The target is a DUF3630 family protein from Bacteroidota.

Target sequence: MEISFQQIILPNNCIVNKNVFSTYDPEIEYSEEKSLAYLQEDLLQLEFKNLNLVIDLGWYGESRGNLGAFKIYVIKDFDWENPIKIETSKSQKEITLKLEQILSEIPN

Starting nanobody, numbered sequentially along the chain: EVQLVESGGGLVQPGRSLTLSCAASGFTVGSWVMGWYRQAPGKQRELVAAIYRGLIYYADSVKGRFTISRDNAKNSIYLQMNSLRPEDTALYYCAALDRPVGAYYWGQGTQVTVSS

Modelled complex:
Amino acid sequence: MEISFQQIILPNNCIVNKNVFSTYDPEIEYSEEKSLAYLQEDLLQLEFKNLNLVIDLGWYGESRGNLGAFKIYVIKDFDWENPIKIETSKSQKEITLKLEQILSEIPN
Amino acid sequence: EVQLVESGGGLVQPGRSLTLSCAASGFTVGSWVMGWYRQAPGKQRELVAAIYRGLIYYADSVKGRFTISRDNAKNSIYLQMNSLRPEDTALYYCAALDRPVGAYYWGQGTQVTVSS
């Protein structure tokens, strides 16, 4: 299956600090080579300066076997110790849907 | 062993500048959440400035006056404090966080006193 950048409709009020989030899903077609290329802790990072809000999506844990997962952290006021929301999934499709839901809830 | 060692504090007159340094060991500063907190007598510890990968944060009280920076080669972060005011008087702490929902590691603090 071809791997591309994951398309996501972004709100007008955000800054894209990084986006290398791909369609690669290790649960569907695992490859050590592809996991090393496409899974990392800093896949997508969005900043909403008017809200002091950061959305951070990455892959945490080892990409081999079942030890890792995608995580989304929603950070208010740079409080990385106490995120206001955490979403976790091993599924690229599921984490993309969770990201889209979070983005739909951001006030303008 | 994770260690954070602050330096650069002192007594300065209002309007002057200081640079605080935090030397880290036991981890790489470039991949952790790094920050400067301060605590004045009788007040809660507050976040002053922080850096995480491409993100930089400043408290409103210091925006435009303070600058945080990171030197990965020296495994250090810095706080450039310009236009110092008496209300900036506090014990300044370097802090580090491995990843979200972790626990902070703290330095011992370095005292900044701004008075005539």

Nothing here is a binding measurement: the structures and the effects of every change all come from a structure prediction model.

## Variant 1: G102H

What happens when G102H puts a histidine into the binder's CDR3?

Result: A large predicted loss against the parent, here the starting design. Binder G102 only grazes target E81, yet with histidine the model finds no reliable binding arrangement. The contacts do not explain this, though the loop may need glycine's small size or flexibility.

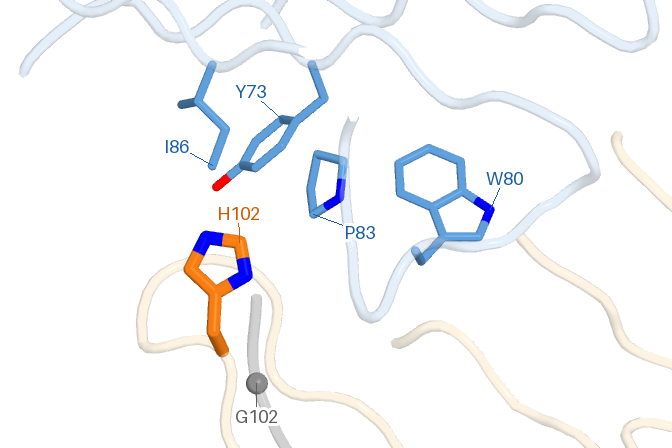
G102H near target Y73, W80, P83 and I86, with the old residue in gray, the new one in orange and target residues in blue. Each close-up shows one of several predicted models, with close polar atoms joined by dashes; the text counts only contacts that most of the models share.

## Variant 2: P100N

How does P100N, a polar amide in place of the CDR3 proline, affect the design?

Result: It comes out far behind in the prediction. Binder P100 rests against target Y73 and W80, whereas the variant cannot be placed with confidence. Asparagine may be too polar for this aromatic surface.

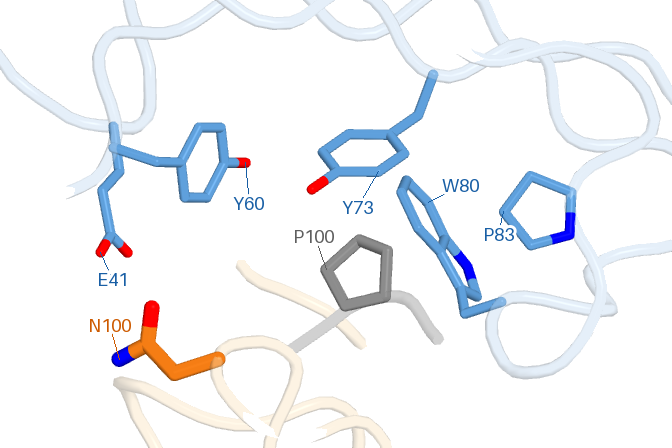
P100N laid onto the parent's pose, with target E41, Y60, Y73, W80 and P83.

## Variant 3: I51Y

What does I51Y, which brings an aromatic ring into CDR2, do?

Result: It is predicted to impair binding. Binder I51 hardly meets target F78, and the variant's placement is uncertain. With so little contact to lose, the cause may lie in how the nanobody itself accommodates the larger ring.

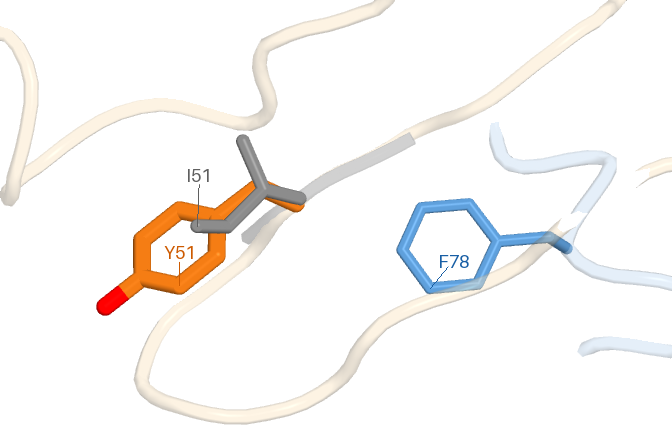
I51Y beside target F78.

## Variant 4: L55I

Does L55I, which swaps a CDR2 leucine for its isomer, make a difference?

Result: The variant is a much poorer predicted binder. Binder L55 nestles among target Q45, E47, V54, F78 and W80, and no dependable pose emerges with isoleucine. Both side chains are nonpolar and equal in size, so branching closer to the backbone probably spoils the fit.

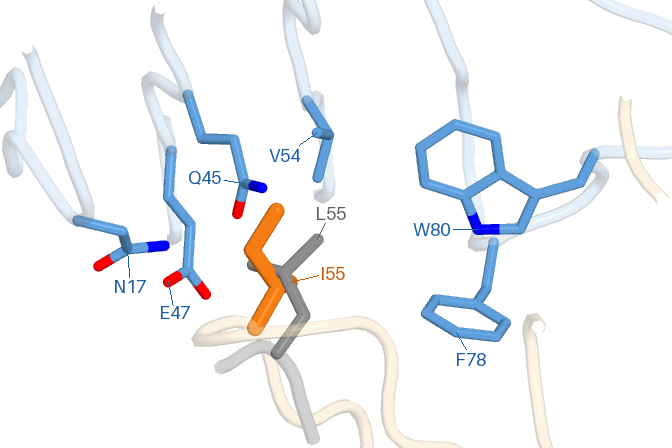
L55I among target N17, Q45, E47, V54, F78 and W80.

## Variant 5: L97F

What follows when L97F turns a CDR3 leucine into phenylalanine?

Result: A predicted gain, and this variant becomes the parent. Binder L97 lies against target W80 and E81, while F97 meets Y73 and W80, plausibly a better match of ring against rings.

The pose also shifts. Binder V33 reaches target F78, and binder Y52 touches and hydrogen-bonds to target D56. Meanwhile, binder P100 leaves target Y73 and W80, and binder V101 loses its backbone hydrogen bond with W80. The gain may reflect this whole rearrangement.

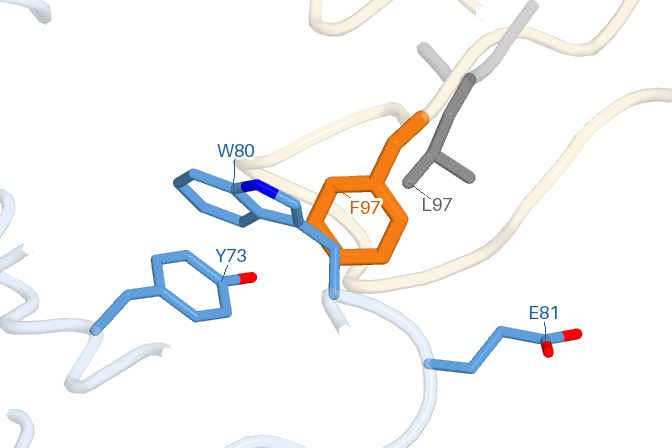
L97F with target Y73, W80 and E81.

## Variant 6: Y52R

How does the design respond to Y52R, which adds a positive charge to CDR2?

Result: Predicted binding is severely impaired. Binder Y52 hydrogen-bonds to target D42 and D56 and leans on D56, F78 and W80. Arginine might seem suited to the two aspartates, but the model cannot settle on a pose. Its charge may sit poorly against the neighboring aromatic rings.

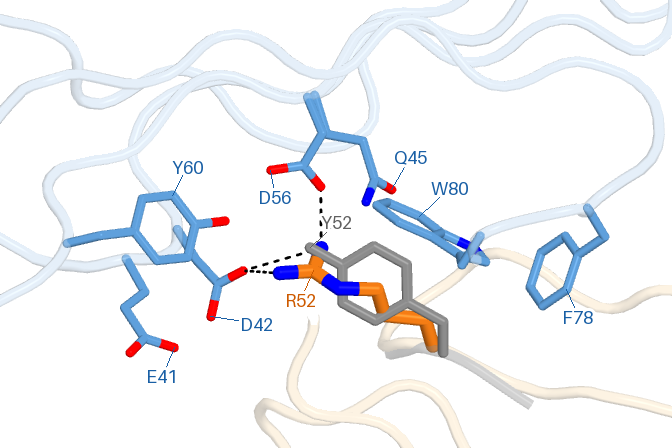
Y52R with nearby target residues, including D42, D56, F78 and W80.

## Variant 7: R99N

What is the effect of R99N, which shortens and neutralizes a CDR3 side chain?

Result: A large predicted loss. Binder R99 forms salt bridges with target E41, D42 and D56, hydrogen-bonds to Y60 and the E41 backbone, and lies along Y60, Y73 and W80. The variant has no trustworthy pose, probably because asparagine lacks both the reach and the charge for this acidic cluster.

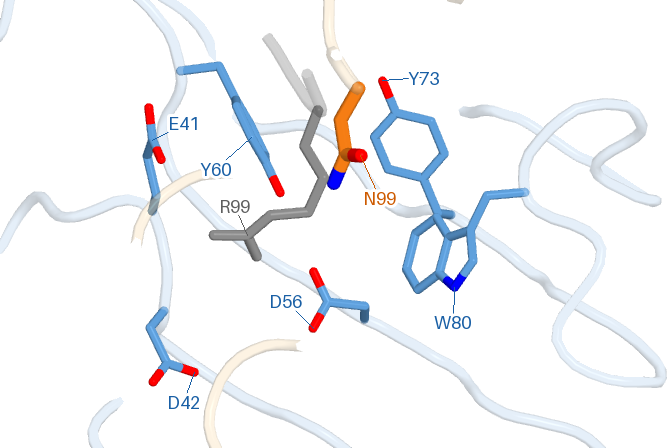
R99N with target E41, D42, D56, Y60, Y73 and W80.

## Variant 8: Y57I

Where does Y57I, a branched aliphatic side chain for a CDR2 tyrosine, leave the design?

Result: Far behind the parent in the prediction. Binder Y57 sits against target F78, and with isoleucine the nanobody's position becomes uncertain. A flat ring may cover that phenylalanine in a way the shorter side chain cannot.

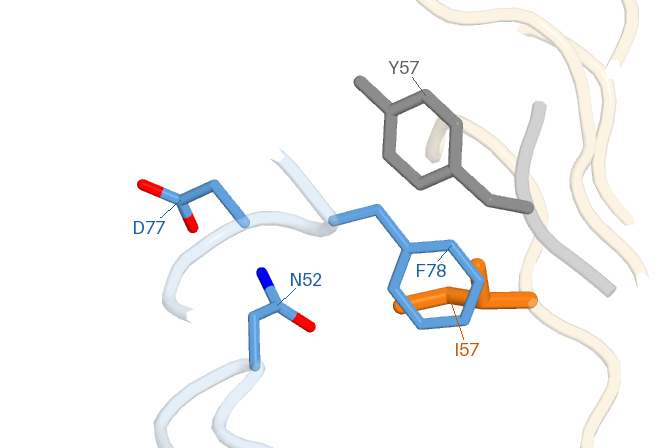
Y57I near target N52, D77 and F78.

## Variant 9: R99Y

What happens when R99Y makes this CDR3 position aromatic?

Result: It is predicted to impair binding greatly, and no convincing complex emerges. Tyrosine could in principle lie against target Y60, Y73 and W80 as binder R99 does. It cannot form the salt bridges to target E41, D42 and D56, however, which suggests that charge matters here.

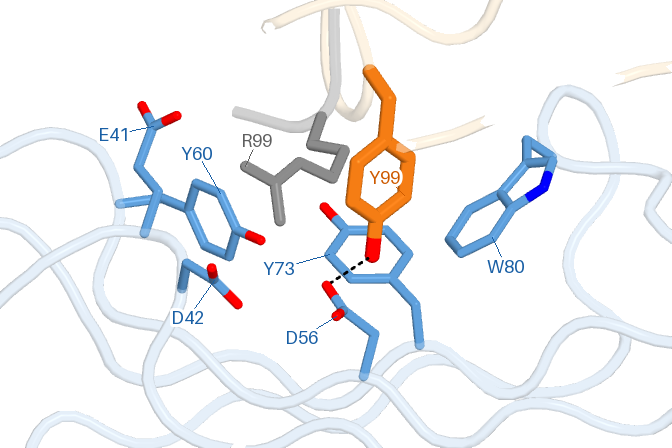
R99Y with target E41, D42, D56, Y60, Y73 and W80.

## Variant 10: Y104H

How does Y104H, a smaller ring near the end of CDR3, compare with the parent?

Result: It is a much poorer predicted binder. Binder Y104 rests on target W80 and E81, while the variant cannot be reliably positioned. The more polar histidine ring probably offers the tryptophan too little nonpolar surface.

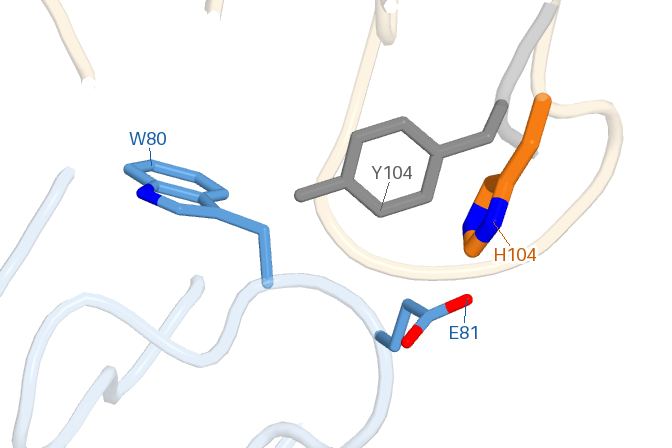
Y104H laid onto the parent's pose, beside target W80 and E81.

## Variant 11: V33Y

What comes of enlarging a CDR1 side chain with V33Y?

Result: The predicted loss is large. Binder V33 fits against target F78 and W80, and tyrosine leaves the binding arrangement unresolved. The space beside these rings may admit only a compact side chain.

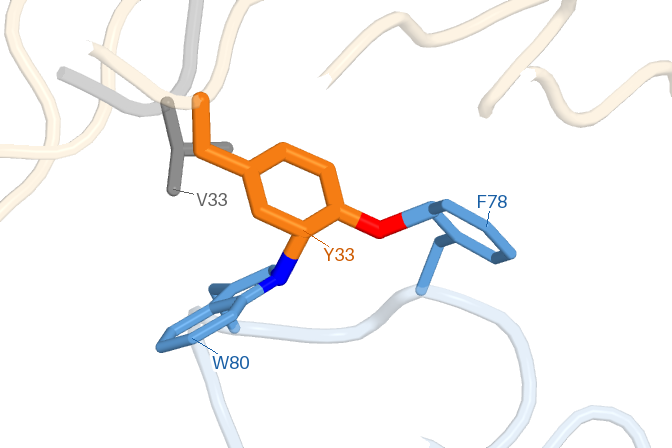
V33Y beside target F78 and W80.

## Variant 12: F97V

How does F97V fare, keeping this CDR3 position nonpolar but making it smaller?

Result: It falls far behind in the prediction. Binder F97 touches target Y73 and W80, and the valine variant has no well-defined pose. Together with phenylalanine's advantage over leucine, this suggests that the position needs enough size to span both rings.

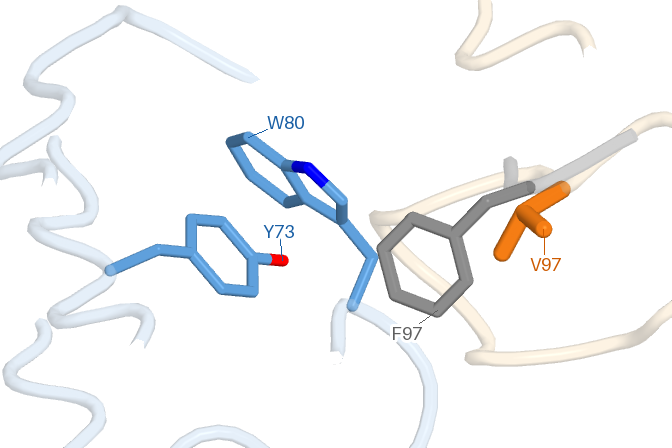
F97V beside target Y73 and W80.

## Variant 13: Y104N

What does Y104N, an amide in place of a CDR3 ring, do?

Result: Predicted binding is strongly impaired, and the model is unsure where the nanobody sits. Asparagine is short and polar, so it probably cannot reproduce the broad contact of binder Y104 with target W80 and E81.

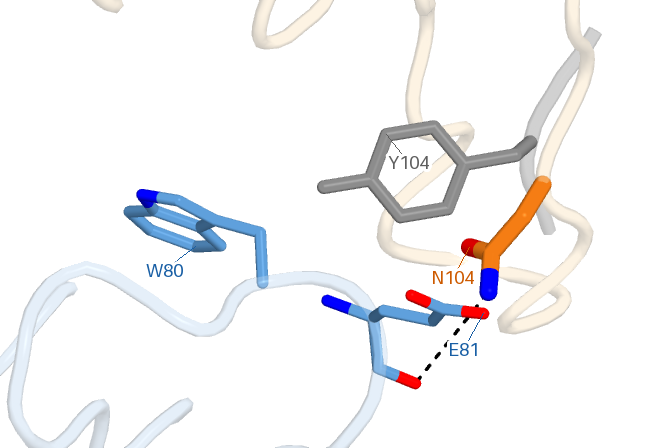
Y104N beside target W80 and E81.

## Variant 14: Y104P

What happens when Y104P constrains the CDR3 backbone with a proline?

Result: A large predicted loss, with no reliable pose. Proline may distort the loop, but since histidine and asparagine also fare badly, the simplest inference is that tyrosine's fit against target W80 and E81 is hard to replace.

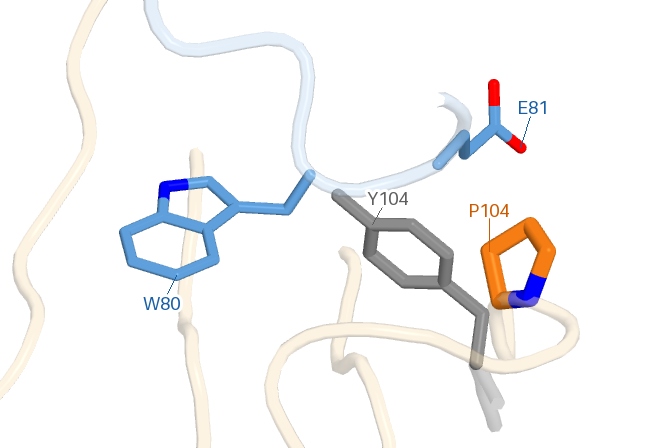
Y104P beside target W80 and E81.

## Variant 15: P100G

How does the design respond when P100G loosens the CDR3 backbone?

Result: It comes out far ahead in the prediction, making L97F+P100G the parent. Binder P100 touches target Y60 and makes a backbone hydrogen bond to target K71; G100 keeps only that bond. Binder V33 also loses contact with target F78, and binder R99 its hydrogen bond to the target E41 backbone.

These losses do not explain the gain. Glycine may allow a backbone shape that is less accessible to proline or asparagine, although P100N is a change to a different parent.

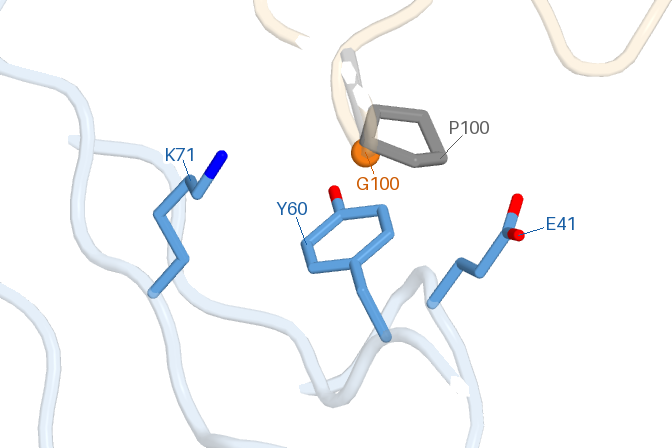
P100G with target E41, Y60 and K71.

## Variant 16: Y52L

What is the effect of Y52L, which trades a CDR2 tyrosine for leucine?

Result: The variant is a better predicted binder, so the parent becomes Y52L+L97F+P100G. Binder Y52 hydrogen-bonds to target D56 and touches D56, F78 and W80, whereas L52 contacts only W80. Elsewhere, binder framework residue L47 now meets target F78, and binder Y57 reaches target D77.

The hydrogen bond appears dispensable. A smaller nonpolar side chain may let its neighbors settle closer, which a long, charged arginine would be unlikely to do.

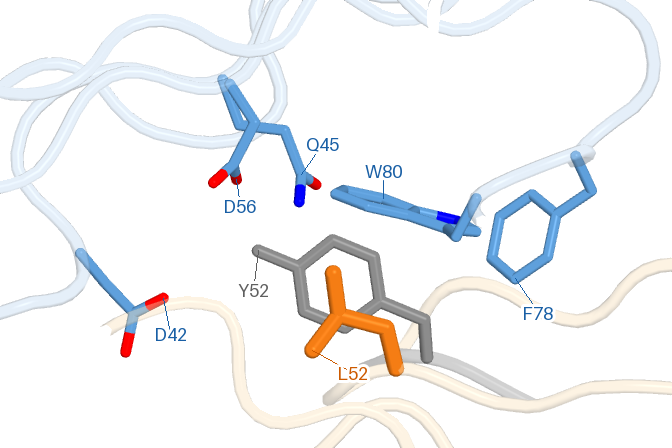
Y52L with target D42, Q45, D56, F78 and W80.

## Variant 17: R99N

How does the CDR3 change R99N fare on this parent?

Result: Once more, a large predicted loss. Binder R99 here makes salt bridges with target D42 and D56, a hydrogen bond to Y60, and backbone hydrogen bonds to K71 and Y73. Asparagine again yields no credible pose, so the dependence on arginine seems to persist after the changes at positions 52 and 100.

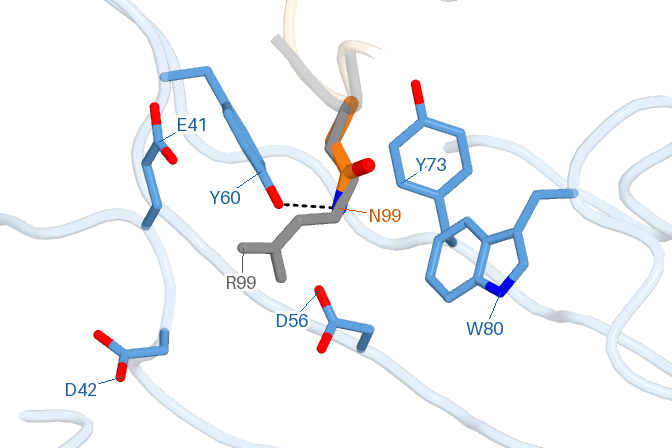
R99N with target E41, D42, D56, Y60, Y73 and W80.

## Variant 18: V101Y

What follows when V101Y adds an aromatic ring to CDR3?

Result: Predicted binding is essentially unchanged, and the parent is kept. Binder V101 only brushes target K71, and Y101 makes no consistent contact with the target. In this pose, the side chain probably contributes little to the interface.

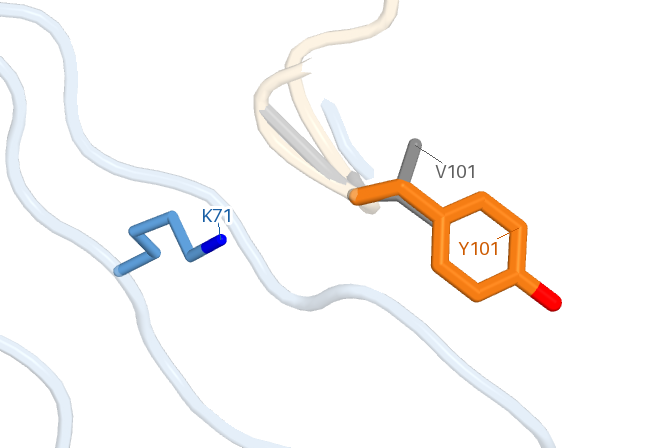
V101Y near target K71.

## Variant 19: R99V

Where does R99V, a small nonpolar side chain for the CDR3 arginine, leave the design?

Result: Far behind in the prediction, so the parent stays. Binder V99 still touches target Y60, Y73 and W80 and keeps the backbone hydrogen bond to Y73. Gone are the salt bridges to target D42 and D56 and the hydrogen bonds to Y60 and K71. Binder R53 gains a salt bridge with target D56, but this does not make up the difference. Arginine's polar interactions therefore seem central to its value.

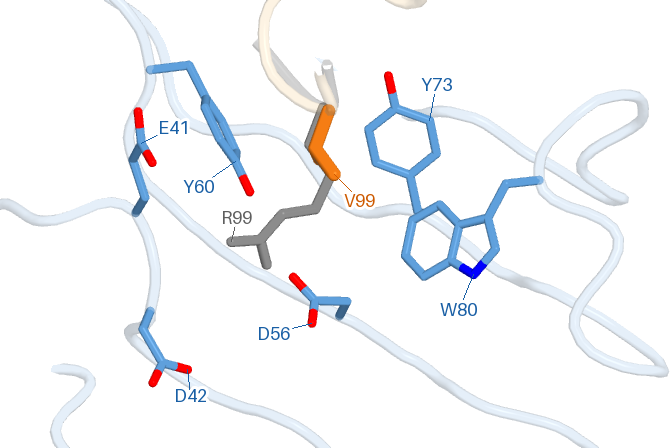
R99V with target E41, D42, D56, Y60, Y73 and W80.

## The resulting design

The best design is Y52L+L97F+P100G, a far better predicted binder than the start, with a confidently modelled interface.

Final sequence: EVQLVESGGGLVQPGRSLTLSCAASGFTVGSWVMGWYRQAPGKQRELVAAILRGLIYYADSVKGRFTISRDNAKNSIYLQMNSLRPEDTALYYCAAFDRGVGAYYWGQGTQVTVSS

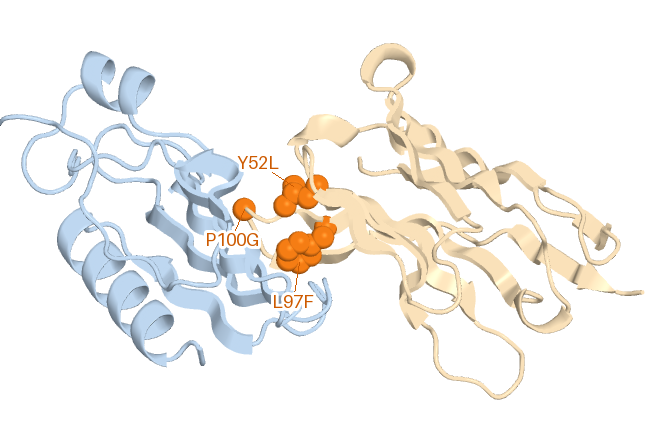
The whole final complex, with the target in pale blue, the binder in pale orange and the changes Y52L+L97F+P100G as orange spheres.

## What this target wants

The predictions favor a binder that covers the target's aromatic Y60, Y73, F78 and W80 while bringing positive charge to its acidic D42 and D56. Binder R99 serves both purposes, and asparagine, tyrosine and valine all fall far short there. Further salt bridges join binder R53 to target D42 and binder R45 to target E81, though no variant tests them.

Around the aromatic patch, the favored binder side chains are large rings at F97, Y104 and Y57, compact nonpolar groups at V33 and L52, and leucine's particular shape at L55. Glycine is favored at position 100 and, in the starting design, over histidine at 102, while position 101 tolerates tyrosine.

The predictions argue against removing the binder's charge at 99, shrinking its rings at 57, 97 or 104, adding bulk at 33 or 51, and placing arginine at 52 or isoleucine at 55.